# Building an antibody against a basic helix on a Streptomyces isomerase

The residue to focus on here is an arginine in the middle of a helix, with another arginine right beside it and a lysine one turn further on. The target is an isomerase from Streptomyces termitum, and the binder is an antibody Fv. Structures and outcomes alike are computed estimates, and only experiments could confirm them.

Target: MPQIAVDHSAPLDRRGFALALHALLAEATGVPAAACTTRFRRVEEAFTGTGTAERAVAHVDIVLRYGRHDDAKRRISKAVLALLRGHLAPPGDARLSVEIRDFENSYVEG

Starting binder: VH: QVQLQQSGAELMKPGASVKISCKATGYTDDINFEEWVKQRPGHGLEWIGEIDIDDGYTNYNEKFKGKATFTADTSSNTAYMQLSSLTSEDSAVYYCARFPTLVIEKNSYWGQGTSVTVSS VL: DIKMTQSPSSMYASLGERVTITCKASQDIKRSLSWFQQKPGKSPKTLIYRGSTLADGVPSRFSGSGSGQDYSLTISSLEYEDMGIYYCLQTWGQPWTFGSGTKLEIK

Folding the sequences together gives this model.
Amino acid sequence: MPQIAVDHSAPLDRRGFALALHALLAEATGVPAAACTTRFRRVEEAFTGTGTAERAVAHVDIVLRYGRHDDAKRRISKAVLALLRGHLAPPGDARLSVEIRDFENSYVEG
Amino acid sequence: QVQLQQSGAELMKPGASVKISCKATGYTDDINFEEWVKQRPGHGLEWIGEIDIDDGYTNYNEKFKGKATFTADTSSNTAYMQLSSLTSEDSAVYYCARFPTLVIEKNSYWGQGTSVTVSS
Amino acid sequence: DIKMTQSPSSMYASLGERVTITCKASQDIKRSLSWFQQKPGKSPKTLIYRGSTLADGVPSRFSGSGSGQDYSLTISSLEYEDMGIYYCLQTWGQPWTFGSGTKLEIK
């Protein structure tokens, strides 16, 4: 089941993003949207680049059960990045990033 | 609607290099991969590789490594393919294209094709 | 590399006839398969993507079906304008690979 974590200090339409993200992943992976879990974690402080000023950030970490080819993961990541940018509330110059990884064989659900 | 406009036909000598351009207009998607395809007369279609115009990321079909080189100009939304050390086997129509994938469910778009003829 | 085995390589059919072209992948491609039509001297045109979704502007007489390794393109009632070469393409795993093509000719 897809597991998503969002670390952010940038203001974000959390619910709107999560719903749209789950729909995107369902279309891209064939896994039902209902199987996706997104957790939001507020970043208290972030330093980027020179470290002289706090800058808004948002990072999306997506873990999928099936090992996809790198080209597919890159395409999904780019689509999610665009989606994330469109859900900044208000829009702004935040540093955004997305990564997709596969679950390790040790992954279990309860 | 994306439109893909390729550069014109090329008549080349063996051993030369040629550079084909593909300009995308009407682009509205955030995913900007340009695919390259070879079609020889009487043969099928072969995928050469792709370039992400946004950052220059490339992935080549191993068969074409050393033959084809992709570059892009992000500001003009133009991709380029250079074919090196031309032989008669490189005589073909070359297409740039954008394909539907599981992630990108949009219409495909094909350029009009660029004929490369290598004469000896 | 994922091999696409397309059949038949060529066929003749009559106007109004139901036509079926098949592609078999060497592995499960998760319906990441498109069908293209190419008329002489023209660029290919997408007919079907994701195995069964009809591309915009394509007549409803075209349909795609299949899953896993086995896929079909069907023309329910052949029209004169449908003459050309048909290709499948898998976009599940790079390198992207095409079927060898099916030349469709009208009697």
């Amino acid at each position: 089941m897809p597991q998503i974590a969002v670390d952010h200090s940038a203001p974000l339409d959390r619910r709107g993003f999560a719903l749209a993200l789950h729909a995107l992943l369902a279309e891209a992976t064939g896994v039902p949207a209902a199987a996706c879990t997104t957790r939001f974690r507020r970043v208290e402080e972030a330093f980027t680049g020179t470290g002289t000023a706090e800058r808004a950030v948002a990072h999306v970490d997506i873990v999928l059960r099936y090992g996809r080819h790198d080209d597919a993961k890159r395409r999904i990541s780019k689509a999610v990045l665009a989606l994330l940018r469109g859900h900044l509330a208000p829009p702004g110059d935040a540093r955004l990033s997305v990564e997709i990884r596969d679950f390790e064989n040790s992954y279990v659900e309860g | 609607q994306v439109q893909l406009q390729q550069s014109g036909a090329e008549l080349m000598k063996p051993g030369a290099s040629v550079k084909i351009s593909c300009k995308a207009t009407g682009y509205t998607d955030d995913i900007n991969f340009e695919e390259w395809v070879k079609q020889r007369p009487g043969h099928g279609l072969e995928w050469i590789g792709e370039i992400d115009i946004d950052d220059g990321y490339t992935n080549y079909n191993e068969k074409f490594k050393g033959k084809a080189t992709f570059t892009a100009d992000t500001s003009s939304n133009t991709a380029y393919m250079q074919l090196s050390s031309l032989t008669s086997e490189d005589s073909a129509v070359y297409y740039c294209a954008r394909f539907p994938t599981l992630v990108i469910e949009k219409n495909s778009y094909w350029g009009q094709g660029t004929s490369v003829t290598v004469s000896s | 590399d994922i091999k696409m085995t397309q059949s038949p390589s060529s066929m003749y059919a009559s106007l109004g006839e139901r036509v079926t072209i098949t592609c078999k992948a060497s592995q499960d491609i998760k319906r990441s398969l498109s069908w293209f039509q190419q008329k002489p001297g023209k660029s290919p045109k997408t007919l079907i993507y994701r195995g069964s979704t009809l591309a915009d502007g394509v007549p409803s007489r075209f349909s795609g079906s299949g899953s896993g390794q086995d896929y079909s393109l069907t023309i329910s009632s052949l029209e004169y304008e449908d003459m050309g070469i048909y290709y499948c393409l898998q976009t599940w795993g790079q390198p992207w690979t095409f079927g060898s093509g099916t030349k469709l000719e009208i009697k």

Numbering runs sequentially along each chain, so it won't match the usual antibody schemes.

That central arginine is target R75. In the starting model, heavy E35 and E50 both formed salt bridges with it, while heavy D52, D54 and D55 paired with target R74 and K78. The site also has a greasy side (L24, A28, A79, A82, L83) and two acids, E27 and D71. Each candidate below was compared with the reference, meaning the best design up to that point.

## Heavy Y57->R + V103->K

Provided heavy Y57->R and V103->K were both present, the binder's hold on the target was predicted to tighten, so both mutations were carried into the reference. In CDR-H2, Y57 had packed on target R74; R57 still did, despite the like charges. In CDR-H3, V103 had packed on R75 and I76, whereas K103 packed on E27 and made a backbone H-bond to it. A positive side chain probably suits that acid better, but the pose also shifted, and the two mutations can't be separated.

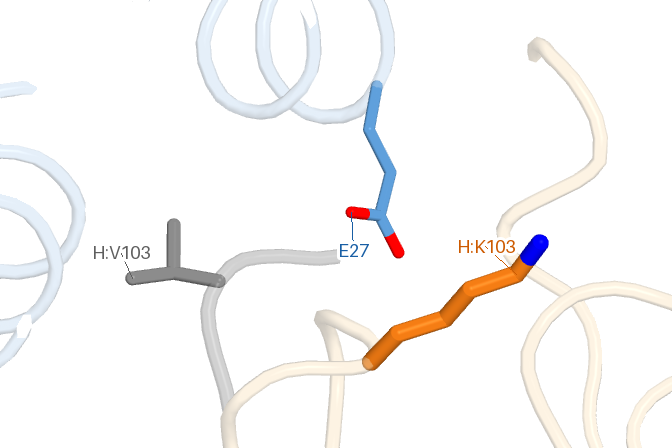
Heavy V103->K beside target E27, with the old side chain in gray, the new one in orange and the target residue in blue. Each close-up shows one of several predicted models, with close polar atoms joined by dashes; the text goes by what most predictions agree on, which may be fewer bonds.

## Heavy L102->R + light W92->Y

From what the model said, this pair likely diminished binding by a wide margin, and the reference stood. Heavy L102 (CDR-H3) had packed on target L24, E27 and A28, and light W92 (CDR-L3) on A28 and T29. The candidate's predicted complex was too uncertain to read new contacts from. One plausible factor is the placing of a charged arginine where leucine had met a largely greasy patch.

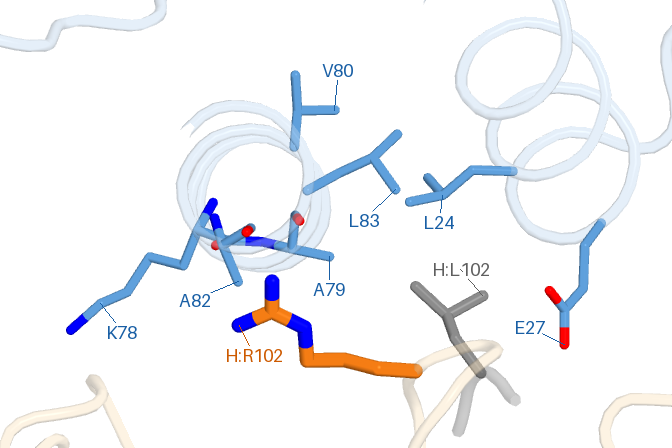
Heavy L102->R, shown with target L24, E27, K78, A79, V80, A82 and L83.

## Heavy I31->V + D52->N

Predicted effect of heavy I31->V and D52->N in the binder: much weaker binding to the target. The reference was kept. I31 (CDR-H1) had packed on target A79, and D52 (CDR-H2) had formed salt bridges with R74 and K78. Asparagine has no charge to offer those two residues, which may be part of the problem, although the model gave no dependable pose to check it against.

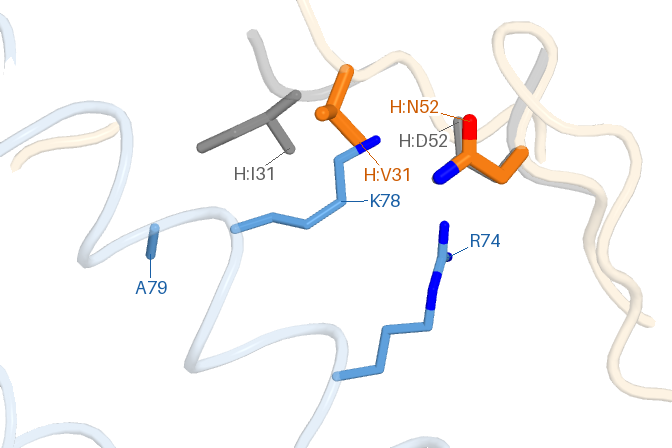
Heavy D52->N and I31->V, shown with target R74, K78 and A79.

## Heavy F33->G + L102->N

Relative to the reference, this candidate was predicted to bind far worse, and neither mutation was kept. F33 (CDR-H1) had lain against target R75 and K78, and L102 against L24, E27 and A28. Glycine has no side chain to cover the helix, and asparagine is polar where leucine was greasy. Either could have hurt, but the new interface was not predicted with any confidence.

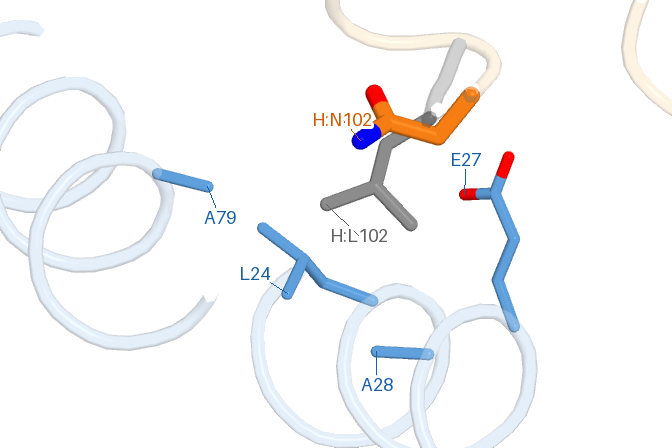
Heavy L102->N, shown with target L24, E27, A28 and A79.

## Light S32->W + G93->D

With light S32->W and G93->D in place, the binder's grip was predicted to tighten, and both joined the reference. Neither original residue had made a steady contact with the target. W32 (CDR-L1) packed on target A28, and D93 (CDR-L3) formed a salt bridge with R68. The neighboring light W92 also gained packing and a backbone H-bond to R68. New contacts from both positions probably contributed, in unknown shares.

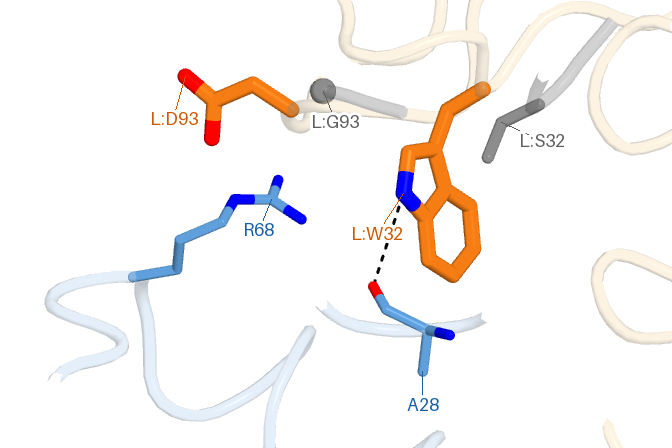
Light G93->D and S32->W, shown with target A28 and R68.

## Heavy L102->Y

From what the model said, heavy L102->Y alone likely diminished binding badly, so leucine stayed in the reference. L102 had been packing on target E27 and A28. Tyrosine is bulkier and carries a polar hydroxyl, and may simply not fit there. That remains a guess, since no reliable pose came with the prediction.

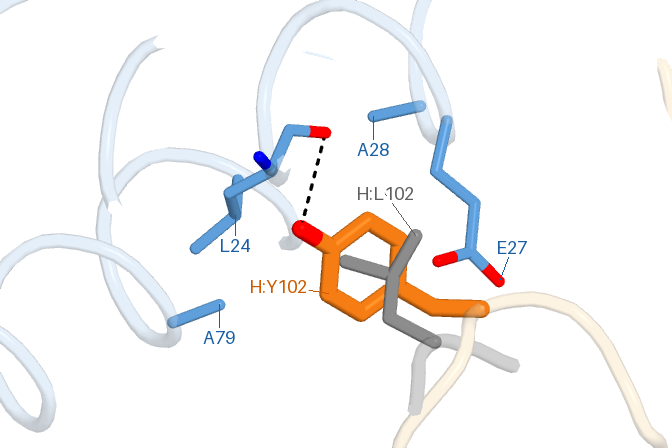
Heavy L102->Y, shown with target L24, E27, A28 and A79.

## Heavy L102->I + light R50->Q

Predicted effect of heavy L102->I and light R50->Q in the binder: weaker binding to the target. The reference was unchanged. I102 packed on target A79 instead of E27 and A28, and the neighboring K103 lost its backbone H-bond to E27. In CDR-L2, Q50 kept R50's side-chain H-bond to the backbone of E27. The contacts therefore point toward position 102, though the pairing leaves this unproven.

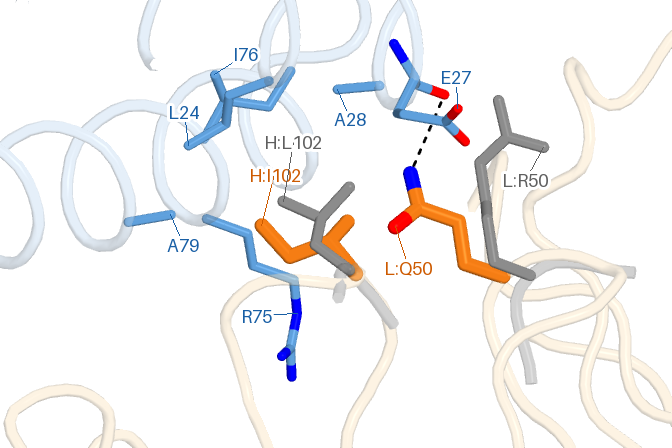
Heavy L102->I and light R50->Q, shown with target L24, E27, A28, R75, I76 and A79.

## Heavy I104->S

Relative to the reference, heavy I104->S was predicted to bind worse, and isoleucine was retained. I104 (CDR-H3) had packed on target L24, A82 and L83. S104 made only slight contact with L24, E27 and A79, and heavy D30 lost its contacts with A82 and R85. A small polar side chain likely covers this greasy patch poorly.

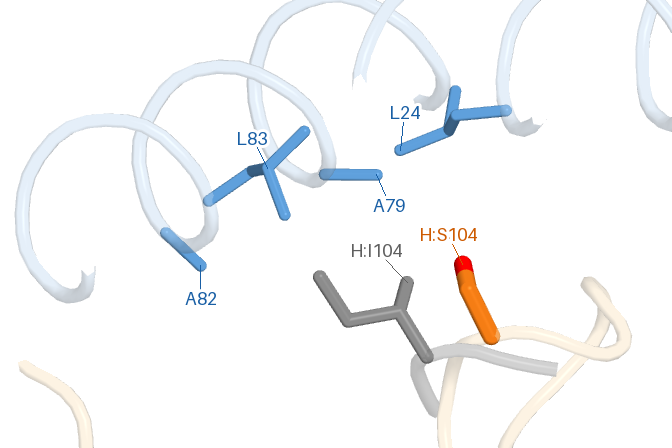
Heavy I104->S, shown with target L24, A79, A82 and L83.

## Light R50->K

Provided light R50->K was present, the binder's hold on the target was predicted to stay about the same, so the reference was not replaced. K50 kept the H-bond to the backbone of target E27 and the packing on that residue. Both side chains are long and positively charged, which probably explains the tie.

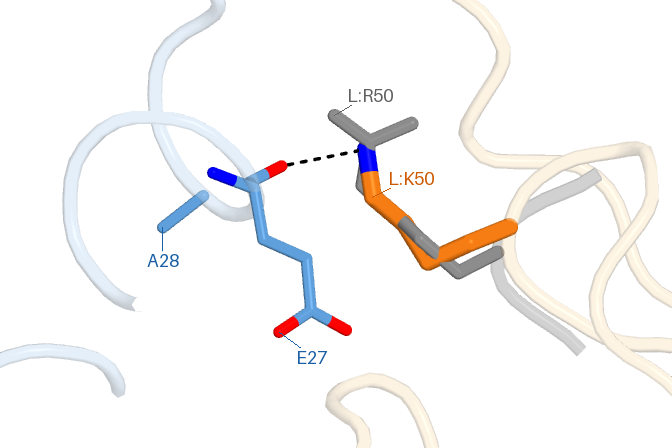
Light R50->K, shown with target E27 and A28.

## Heavy E50->D + light W32->L

From what the model said, this pair likely diminished binding severely, and neither mutation was carried on. Heavy D50 (CDR-H2) kept the salt bridge with target R75 but now sat near D71, an unfavorable like charge. Light L32 lost the tryptophan's packing on A28 and only grazed R68. Both changes look costly, and the candidate can't say which mattered more.

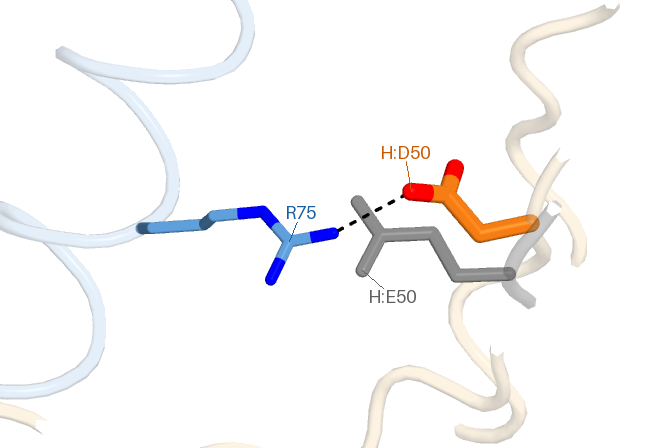
Heavy E50->D, shown with target R75.

## Heavy D52->K + T101->W

Predicted effect of heavy D52->K and T101->W in the binder: far weaker binding to the target. The reference stayed put. D52 had formed salt bridges with target R74 and K78, and T101 (CDR-H3) had made only light contact with E27 and R75. Lysine would put a positive charge near two others, a likely source of repulsion. The pose was too unsure to show what W101 did.

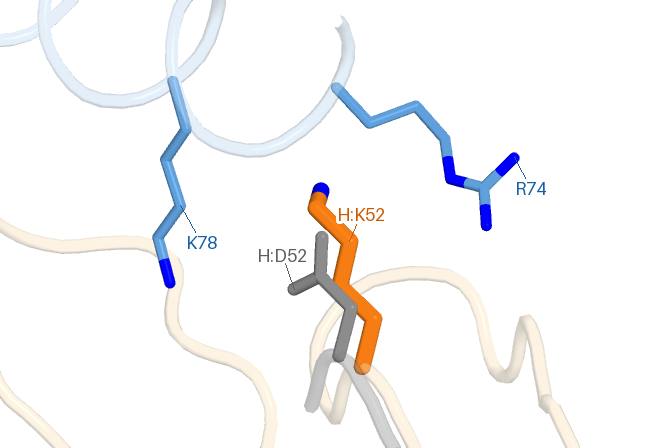
Heavy D52->K, shown with target R74 and K78.

## Heavy D30->I + D52->L

Relative to the reference, this candidate was predicted to bind worse, and both aspartates were kept. I30 (CDR-H1) still packed on target A82 but lost D30's salt bridge with R85. L52 lost the salt bridges with R74 and K78, leaving a faint touch. Giving up negative charge against a basic surface is the likely reason, with the blame unassigned between the two.

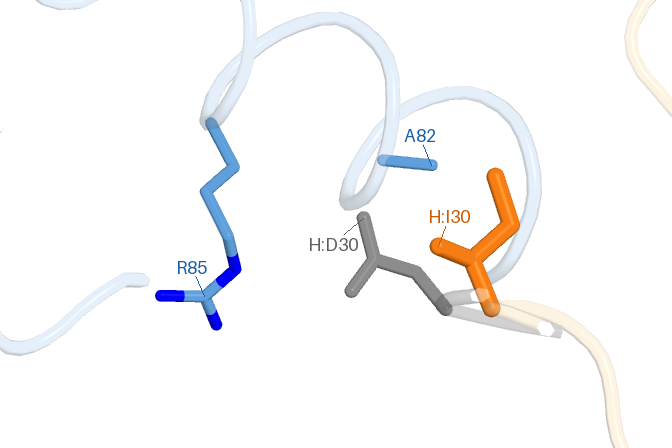
Heavy D30->I, shown with target A82 and R85.

## Heavy L102->V

With only heavy L102->V changed, the binder's hold was predicted to loosen greatly, and leucine stayed. V102 still packed on target A28 but no longer on E27. Light D93 also lost its salt bridge with R68. Valine is greasy but shorter, so reach may matter here, though the lost contacts look modest for so large a drop.

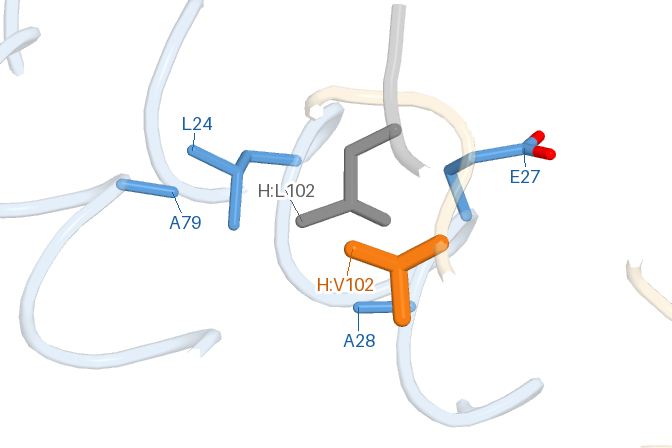
Heavy L102->V, shown with target L24, E27, A28 and A79.

## Heavy F33->T + D52->I

From what the model said, this pair likely diminished binding by a large margin, and the reference held. T33 only brushed target R75, where F33 had packed on R75 and K78. I52 packed on R74 without any salt bridge. The pose moved, and heavy D30 lost its contacts with A82 and R85. Less aromatic cover and less negative charge are both plausible causes.

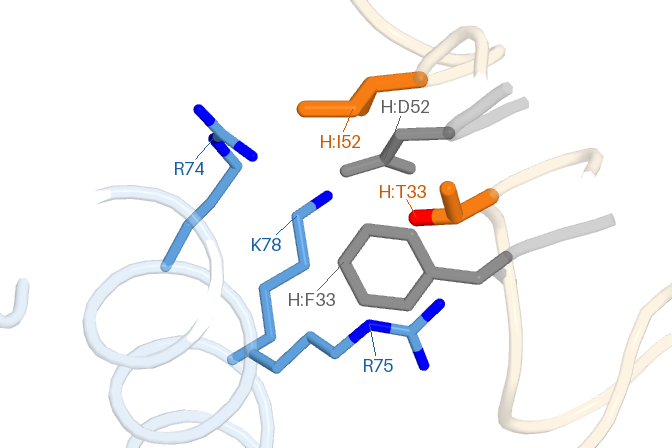
Heavy F33->T and D52->I, shown with target R74, R75 and K78.

## Heavy F99->S + K103->R

Predicted effect of heavy F99->S and K103->R in the binder: much weaker binding to the target. Neither was adopted. R103 gained a salt bridge with target E27 but lost K103's backbone H-bond to it. Position 99 (CDR-H3) made no steady contact before or after. The pose shifted and heavy D30 let go of A82 and R85, so the contacts don't show which mutation was responsible.

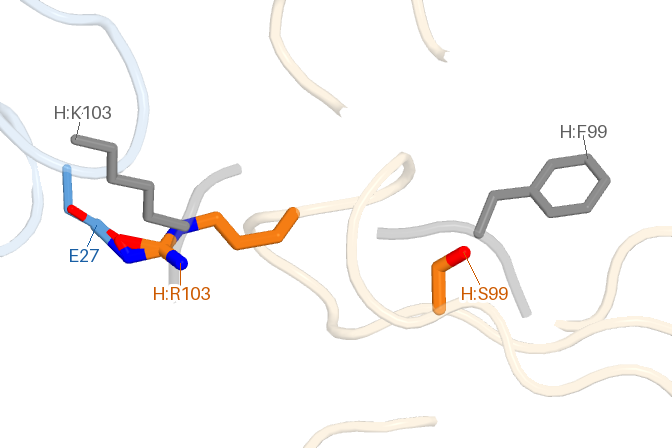
Heavy K103->R and F99->S, shown with target E27.

## Heavy T101->L

Relative to the reference, heavy T101->L was predicted to bind better, and it was carried forward. T101 had barely met target E27 and R75, while L101 packed on R75. Heavy F99 gained a backbone H-bond to R75 as well. Light D93's salt bridge with R68 and light W96's packing on R75 were lost, yet the larger greasy side chain likely paid for itself.

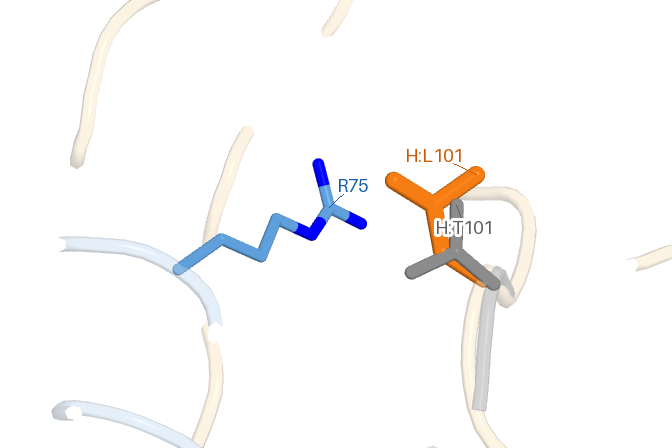
Heavy T101->L, shown with target R75.

## Heavy F33->V + L101->F

With heavy F33->V and L101->F together, the binder's hold was predicted to loosen, so the reference kept F33 and L101. V33 packed on target K78 but no longer on R75, and heavy E50 lost its salt bridge with R75. F101 still packed on R75. The smaller side chain at 33 is the likelier culprit, but the pair doesn't prove it.

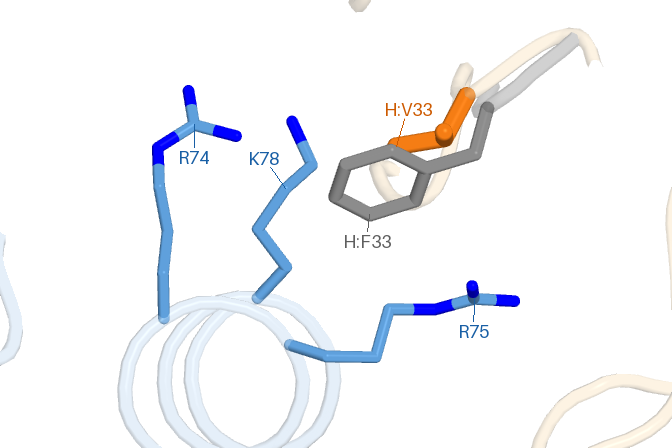
Heavy F33->V, shown with target R74, R75 and K78.

## The resulting design

The best design overall combined heavy Y57->R, V103->K and T101->L with light S32->W and G93->D. It was predicted to bind far better than the starting binder.

Best design: VH: QVQLQQSGAELMKPGASVKISCKATGYTDDINFEEWVKQRPGHGLEWIGEIDIDDGRTNYNEKFKGKATFTADTSSNTAYMQLSSLTSEDSAVYYCARFPLLKIEKNSYWGQGTSVTVSS VL: DIKMTQSPSSMYASLGERVTITCKASQDIKRWLSWFQQKPGKSPKTLIYRGSTLADGVPSRFSGSGSGQDYSLTISSLEYEDMGIYYCLQTWDQPWTFGSGTKLEIK

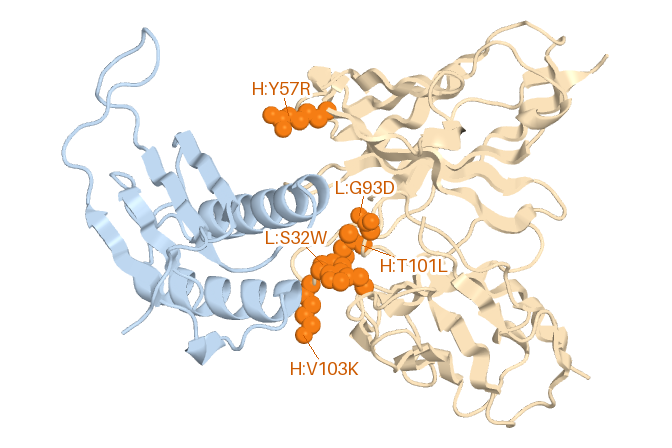
The whole complex, with the target in pale blue, the binder in pale orange and the side chains that differ from the start as orange spheres.

## What this target wants from a binder

The predictions favor negative charge facing the basic helix. Heavy E35 and E50 meet target R75, while D52, D54 and D55 cover R74 and K78. Every replacement tried at D52 lost ground, always alongside another mutation. Shortening E50 to aspartate also fell in a losing pair.

Heavy F33 is best left as a large aromatic: glycine, threonine and valine all came in losing pairs. Heavy L102 is the strictest position. Tyrosine and valine were each predicted to cost a great deal on their own, and arginine, asparagine and isoleucine came in losing pairs, so greasiness by itself isn't enough. Heavy I104 seems to want to stay greasy, and leucine at heavy 101 gives useful packing on R75.

Around target E27, a positive side chain suits light 50, where lysine matched arginine. Heavy K103 looks helpful, but its swap to arginine came with another change. On the light chain, W32 and D93 arrived together, so their shares are unknown.

What to avoid, as far as the predictions go, is positive or neutral side chains in place of the acids facing R74, R75 and K78, and small or polar ones where the binder meets the greasy side of the site.